Client: The target is FlgN from Synergistales, possibly just one domain of the protein.

Target sequence: MRVPKCGKSLPEGWTLQVDEGKIQELALKELKLYIDLNSLLDEEERCVDLSDVEGLMDVLRRKQRLISEQEMLQGLWAEVASAMGIEDGRESISFWNALAQRLGEEGYRQIVEKVEEIRNLVSRLLEREREIQLRLEGQVGELRQKLLTLQKGRQAFRGYIKHDGASG

Starting binder, a 79-residue minibinder: MDFLEIFKKIFEKAKKEFKKESESDDSDNPDSYAELLKGRAINIAYRVFLILLAESDEENLEEKIKELIEIFNDLLKKK

Structure prediction before any mutation:
């Protein structure tokens, strides 16, 4: 590390590394995360189609872990912003302008390509997830009617069944 | 042990928190994707709970509900 070790002034924050290799690696890690989430939705759809409750619980656990990883990557992006002296997150124009100035034209273009790919994957994920939720809401609606008719869990669950039908 | 009351409390808290944040978030903002995905996972977890209650007569029902409560709690953890 060839940075000045002042510890608090902003220029020493930058001989720290906003180094192109690390930014590329961070973007690639995030891209792989959304590829994994997209693959997990394949399993989720299969479990819904087969009414595989145990499979759905496994999907939920794996999804929770991937979401936690995304939050960690978000923290790493915040460290990049801090190293560039940018107070805002990577949704800000100032962040991307600063990154463009520190990277060469080709390096910045490669990062933007990965960001666009991530954006496309997330748009697809959100749409697929919405479609899965609509199918499950239909199944829950049928179950809610069955539970009210059968009265099997009626004493313990009656208030729960009659209330939570507002939107689904 | 009253799993129904525990689950109901956790779910109502989750529903309130993520519905409110989802309404204020820009869906094109990468920094909000985790919250959007958490909200979707919470909705699916609730529906799994209802399926367990309606169709499970298994000896493992209590264990499965405990596992689902853990998933809820992990999704609700603050950043």
């Amino acid at each position: 590390m060839r940075v000045p070790k002042c510890g608090k002034s902003l220029p020493e924050g930058w001989t720290l590394q906003v180094d192109e290799g690390k930014i590329q690696e961070l973007a690639l890690k995030e891209l792989k995360l959304y590829i994994d989430l997209n693959s997990l939705l394949d399993e989720e759809e299969r479990c819904v189609d087969l009414s595989d409750v145990e499979g759905l619980m496994d999907v939920l656990r794996r999804k929770q872990r991937l979401i936690s990883e995304q939050e960690m990557l978000q923290g790493l992006w915040a460290e990049v912003a801090s190293a560039m002296g940018i107070e805002d997150g990577r949704e800000s124009i100032s962040f991307w302008n600063a990154l463009a100035q520190r990277l060469g034209e080709e390096g910045y273009r490669q990062i933007v390509e990965k960001v666009e790919e991530i954006r496309n994957l997330v748009s697809r994920l959100l749409e697929r997830e919405r479609e899965i939720q609509l199918r499950l809401e239909g199944q829950v609606g049928e179950l809610r009617q069955k539970l009210l008719t059968l009265q099997k869990g009626r004493q313990a669950f009656r208030g729960y069944i009659k209330h939570d039908g507002a939107s689904g | 042990m009253d799993f129904l009351e525990i689950f109901k409390k956790i779910f109502e808290k989750a529903k309130k928190e993520f519905k409110k944040e989802s309404e204020s978030d820009d869906s094109d903002n990468p920094d909000s994707y985790a919250e959007l995905l958490k909200g979707r996972a919470i909705n699916i977890a609730y529906r799994v709970f209802l399926i367990l209650l309606a169709e499970s007569d298994e000896e493992n029902l209590e264990e499965k509900i405990k596992e689902l409560i853990e998933i809820f709690n992990d999704l609700l953890k603050k950043k």

Where is the site?

Consultant: It is mostly helical, with hydrophobic target residues such as L56, L60, I67, V122 and L136 among charged ones such as E54, R61 and E71. None of these binders has been made or assayed, so all structures and outcomes are computed. Each variant is compared with the parent sequence, the best design so far.

Client: Binder D31 rests against target Q74 and forms a salt bridge with R90, while binder L53 touches target F157. Do D31E and L53M together leave binding intact?

Consultant: No, they are predicted to impair it. E31 has a backbone hydrogen bond to Q74 but no salt bridge, and M53 still meets F157. The lost charge pair may matter, but the two replacements cannot be separated.

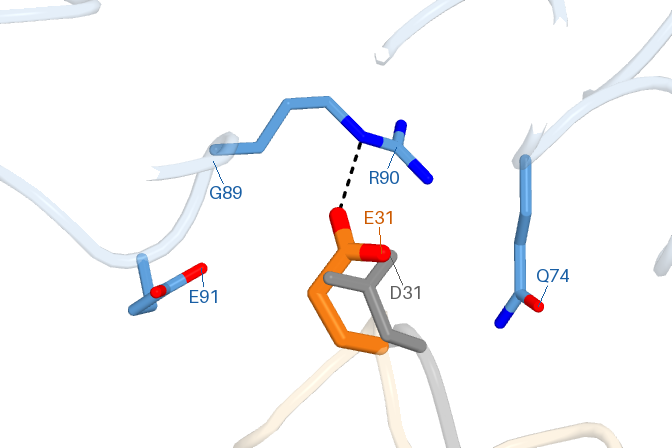
D31E beside target Q74, R90 and E91, with the old side chain gray, the new one orange and target residues blue. Each close-up shows one of several predicted models, with close polar atoms joined by dashes; the discussion ignores those that don't recur across predictions.

Client: Binder A34 lies against target E71, and binder K64 pairs with target E54. Should I worry about A34D with K64M?

Consultant: Yes, binding is predicted to worsen sharply, and the variant has no reliable placement on the target. Putting an acid beside E71 and removing the partner of E54 could each contribute.

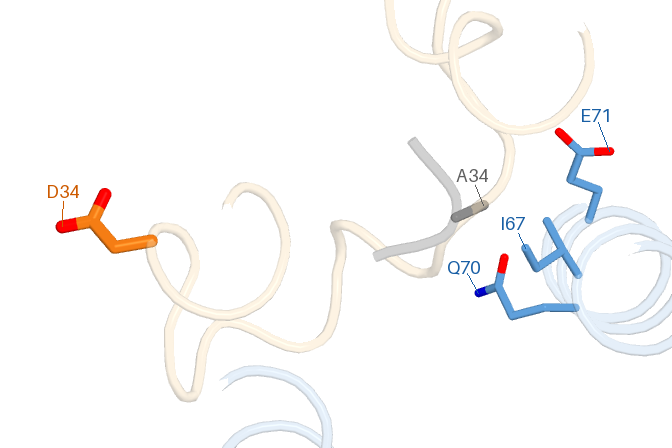
A34D, laid onto the parent's pose, near target I67, Q70 and E71.

Client: Binder F7, in helix 1, only grazes target Y160. Is binding worse or better with F7L?

Consultant: Much worse, by prediction. L7 makes no lasting target contact, and binder K8 and F49 lose Y160. So faint an original contact hardly explains this; perhaps the ring supports the binder's own helix packing.

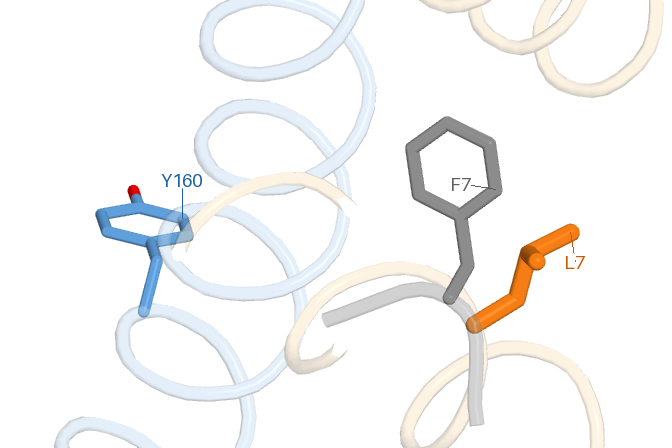
F7L and target Y160.

Client: Binder K8 leans on target Y160. Does K8R weaken or strengthen the grip?

Consultant: It weakens the modelled grip. R8 keeps the charge but finds no stable contact, and binder R47 and L53 lose target V140 and F157. The broader arginine tip may fit less well, though the cause is uncertain.

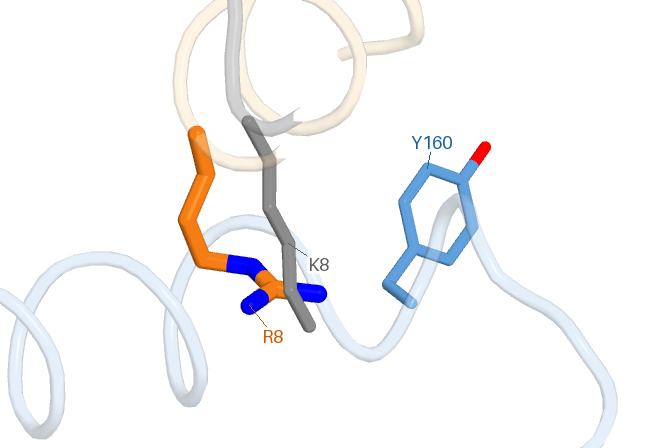
K8R and target Y160.

Client: Binder L37, in helix 2, sits against target I67. True or false: with L37I, the binder no longer binds as well as the parent sequence.

Consultant: True, it is predicted to bind far less well, and its position becomes uncertain. Isoleucine branches closer to the backbone, which may spoil a close fit despite similar hydrophobicity.

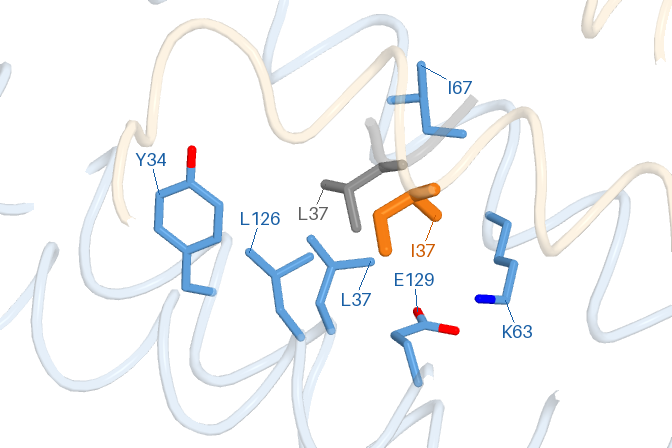
L37I among target Y34, K63, I67 and L126.

Client: Binder D31 contacts target Q74 and R90, and binder Y33 contacts target Y34 and V122. Do D31H and Y33W leave binding intact?

Consultant: Yes, and the predicted improvement is large, so both enter the parent sequence. H31 gives up the salt bridge and just brushes Q74 and E91. W33 keeps Y34 and V122 and reaches I118 and R119. In the neighboring binder loop, D25 pairs with target R130 and S27 settles on V122 and S123. The larger ring plausibly fills a hydrophobic patch, but neither replacement can take sole credit.

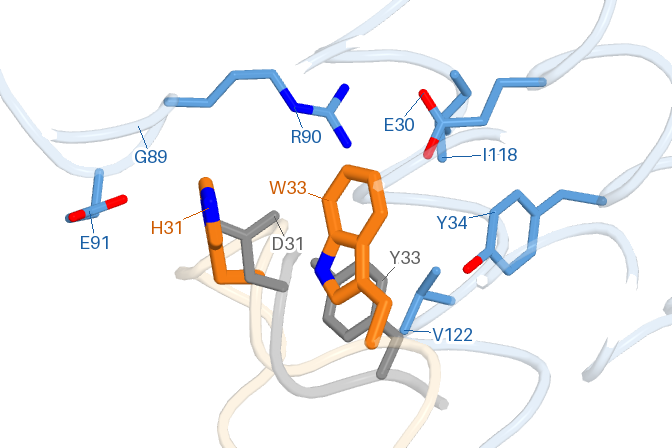
Y33W and D31H near target Y34, R90, E91, I118 and V122.

Client: Binder P30, at the start of helix 2, touches target R90 and has a backbone hydrogen bond to Q74. Is P30F cause for concern?

Consultant: Yes, predicted binding falls steeply. F30 touches R90, W96 and V115, but binder S27 leaves V122 and S123. Proline suits the start of a helix and may hold the preceding loop in shape.

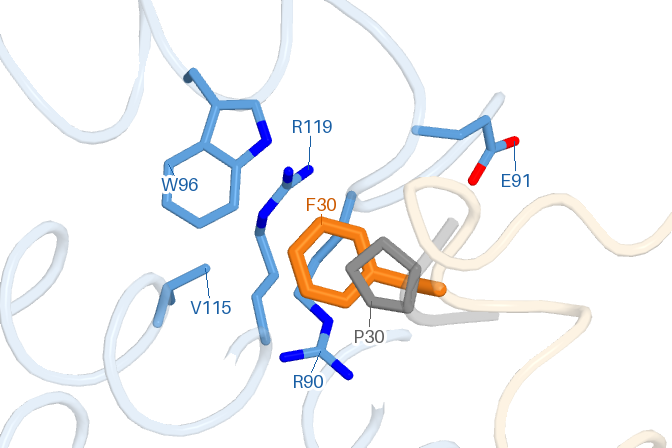
P30F near target R90, W96 and V115.

Client: Binder R40 lies along target L126 and E129, close to R130, and hydrogen-bonds to the L126 backbone. Is binding worse or better with R40K?

Consultant: Far worse in the prediction. K40 retains only E129, and the binder's D25 and S27 contacts go. Arginine's reach and hydrogen bonding seem to matter beyond its charge.

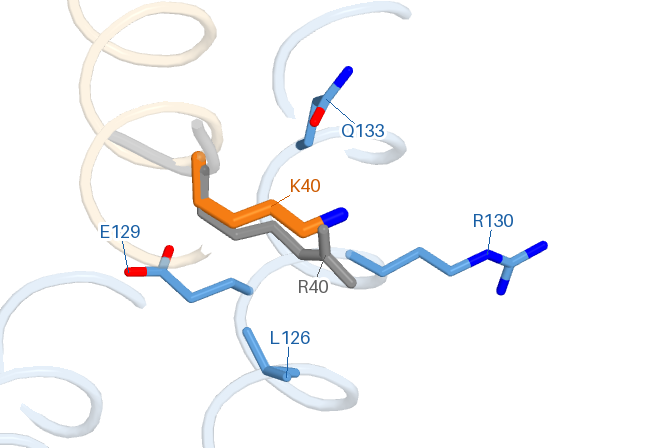
R40K near target L126, E129, R130 and Q133.

Client: Binder N43 sits against target Q133 and hydrogen-bonds to it. Does N43G loosen or tighten the hold?

Consultant: It is expected to loosen it greatly. G43 scarcely reaches Q133, and binder R40 loses its bond to the L126 backbone. Glycine removes the amide and may also destabilize the helix.

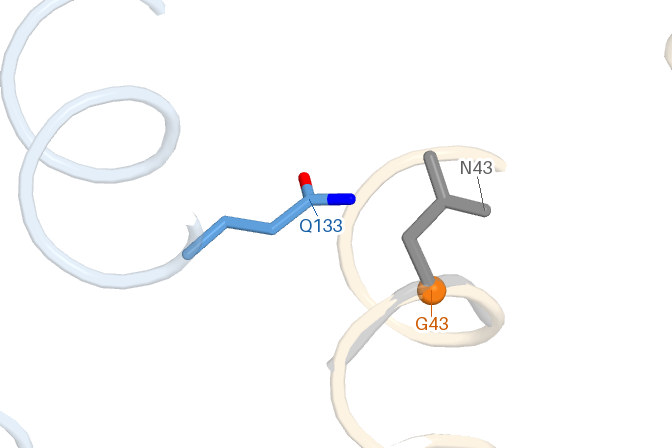
N43G and target Q133.

Client: Binder K64, in helix 3, forms a salt bridge with target E54. True or false: K64E binds less well than the parent sequence.

Consultant: True, and by a wide predicted margin. E64 puts a negative charge beside E54, probably turning attraction into repulsion. This fits the earlier variant containing K64M, which also lacks the positive charge.

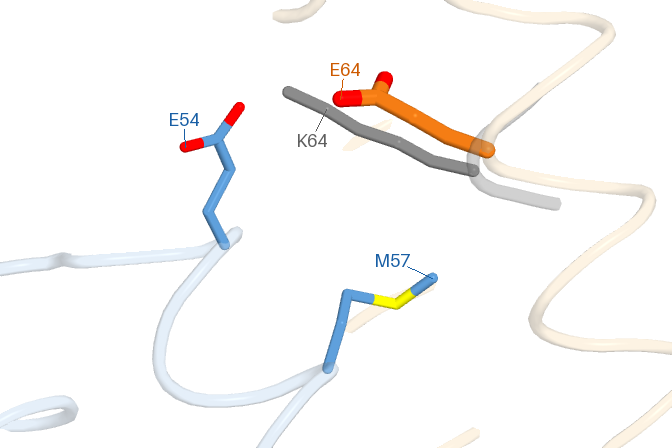
K64E near target E54 and M57.

Client: Binder L36 touches target L126, and binder I44 nestles among target L60, I132, Q133 and L136. Does binding survive L36R with I44L?

Consultant: It is predicted to suffer. R36 keeps L126 but brings positive charge near R130, which loses its salt bridge to binder D25. L44 touches target E44 and L60 but leaves I132, Q133 and L136. Repulsion, poorer fit or both could be responsible.

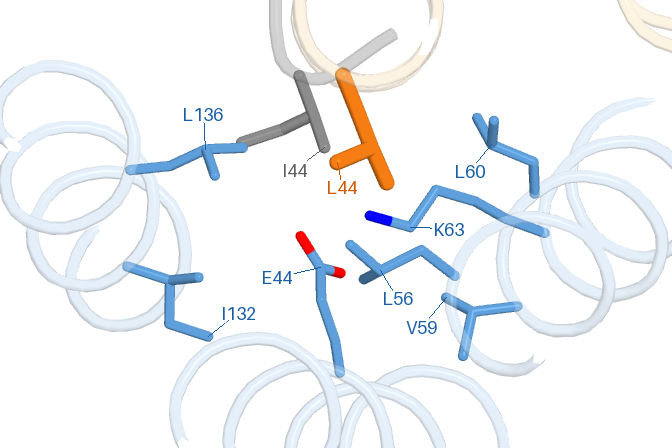
I44L among target E44, L60, I132 and L136.

Client: Binder K78, near the chain's end, has no lasting target contact. Should I worry about K78N?

Consultant: No, it should enhance predicted binding, and it joins the parent sequence. N78 rests against target E71 and hydrogen-bonds to it, although binder A54 loses target L147. A short amide may meet this acid more steadily than a long, mobile lysine.

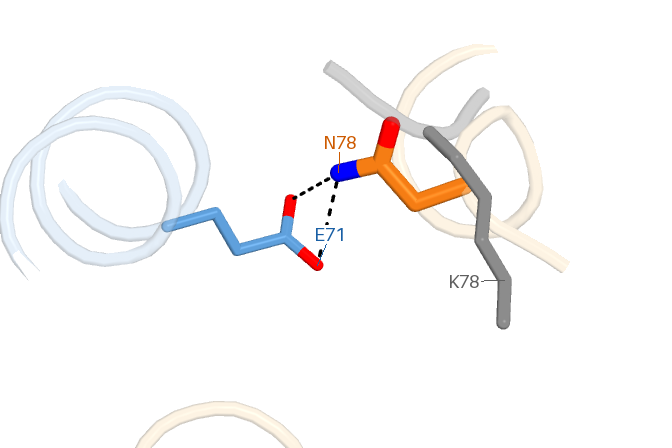
K78N and target E71.

Client: In this parent sequence, binder P30 touches target R90. Is binding worse or better with P30F here?

Consultant: Much worse again, as computed. F30 reaches R90, W96 and V115 and has a backbone hydrogen bond to Q74, but binder E23 and N29 lose target R130 and E91. The new contacts apparently cannot repay the disturbance around the loop.

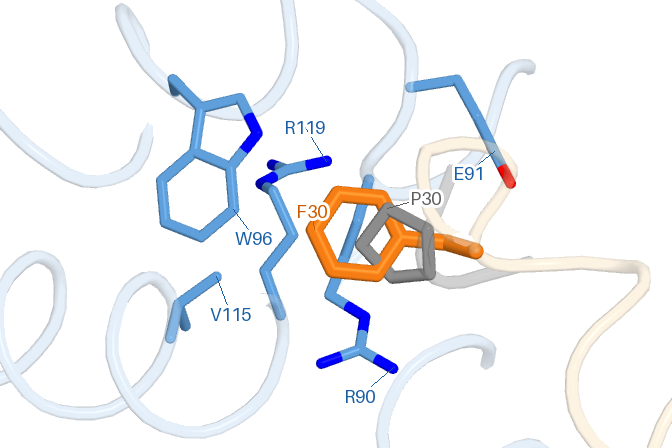
P30F beside target R90, W96 and V115.

Client: Binder H31 skims target Q74 and E91, while binder R40 contacts L126 and E129 and bonds to the L126 backbone. Do H31N and R40K weaken or strengthen the grip?

Consultant: They weaken the predicted grip considerably. N31 gains a hydrogen bond to E91. K40 touches L126 and E129 but lacks the backbone bond, and the binder's E23 and S27 contacts disappear. Given its effect alone, R40K could account for this, leaving the role of H31N unresolved.

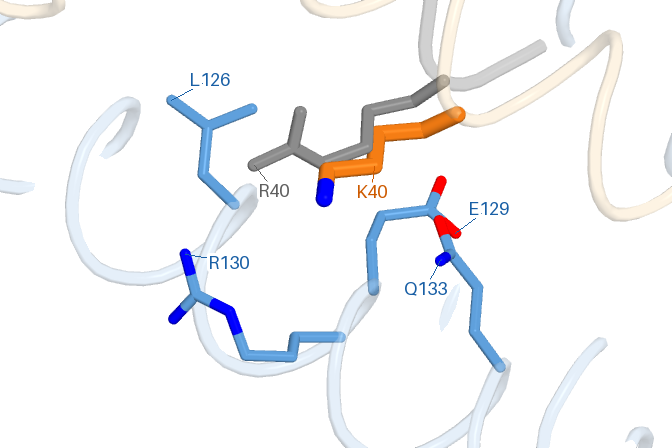
R40K beside target L126, E129 and R130.

Client: Binder D74 pairs with target R61 and touches Q64. True or false: D74K binds less well than the parent sequence.

Consultant: True, the predicted loss is large. K74 keeps Q64, but the salt bridge is gone. The positive R61 likely needs an acidic partner here.

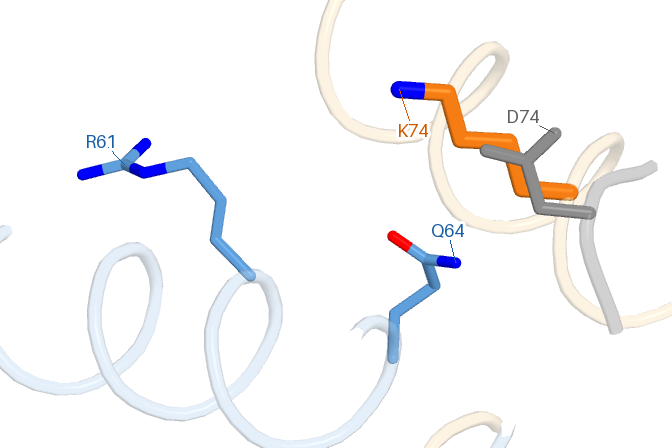
D74K near target R61 and Q64.

Client: Binder N29, in the loop before helix 2, touches target E91. Does N29S leave binding intact?

Consultant: No, modelled binding is badly impaired. S29 still touches E91, so that contact offers no explanation. Binder E23 loses target R130 and S27 loses V122 and S123, suggesting that asparagine helps shape the loop.

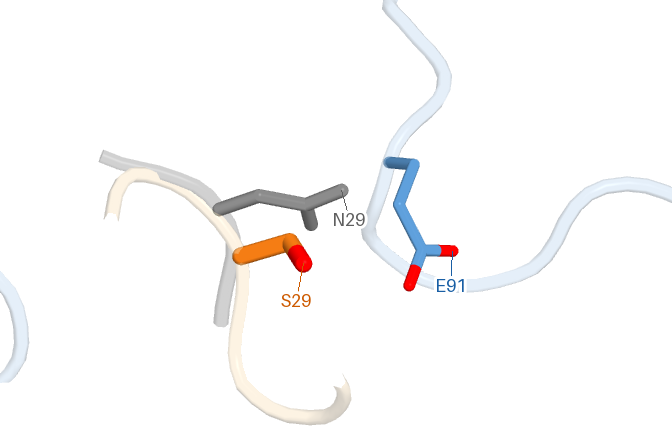
N29S and target E91.

Client: Which design is best overall?

Consultant: The one carrying D31H, Y33W and K78N. Its predicted binding is far better than that of the starting binder, and its interface is modelled with confidence.

Final sequence: MDFLEIFKKIFEKAKKEFKKESESDDSDNPHSWAELLKGRAINIAYRVFLILLAESDEENLEEKIKELIEIFNDLLKNK

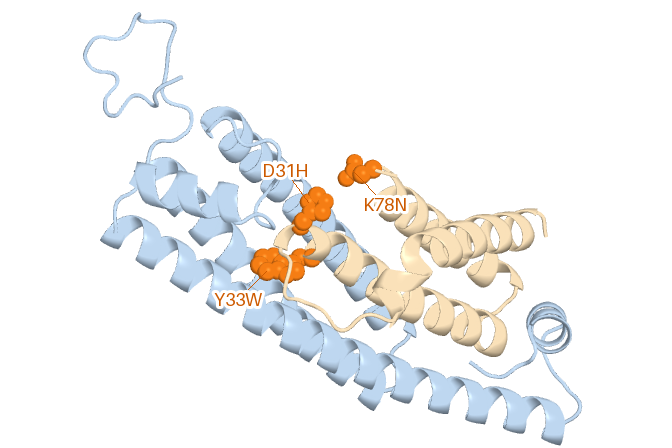
The final complex, with the target pale blue, the binder pale orange and side chains that differ from the start as orange spheres.

Client: What does this target want from a binder?

Consultant: The predictions favor well-fitted hydrophobic side chains along binder helix 2: L37 against target Y34 and I67, I44 between L60 and L136, and W33 against Y34, I118 and V122. The evidence for W33, which arrives with H31, and for I44 comes only from paired replacements. Binder V48 and I51 extend this surface, though neither is varied.

Around it, they favor matched polar partners: binder R40 for the target's L126 backbone, N43 for Q133, N78 for E71, a positive side chain at 64 for E54 and an acidic one at 74 for R61. They also favor keeping binder F7, N29 and P30, probably for shape, with S27 resting on target V122 and S123.

They argue against reversing charges in salt bridges, glycine at binder position 43 and an aromatic ring in place of P30. Even similar side chains are risky, since F7L, K8R, L37I and R40K each lower predicted binding.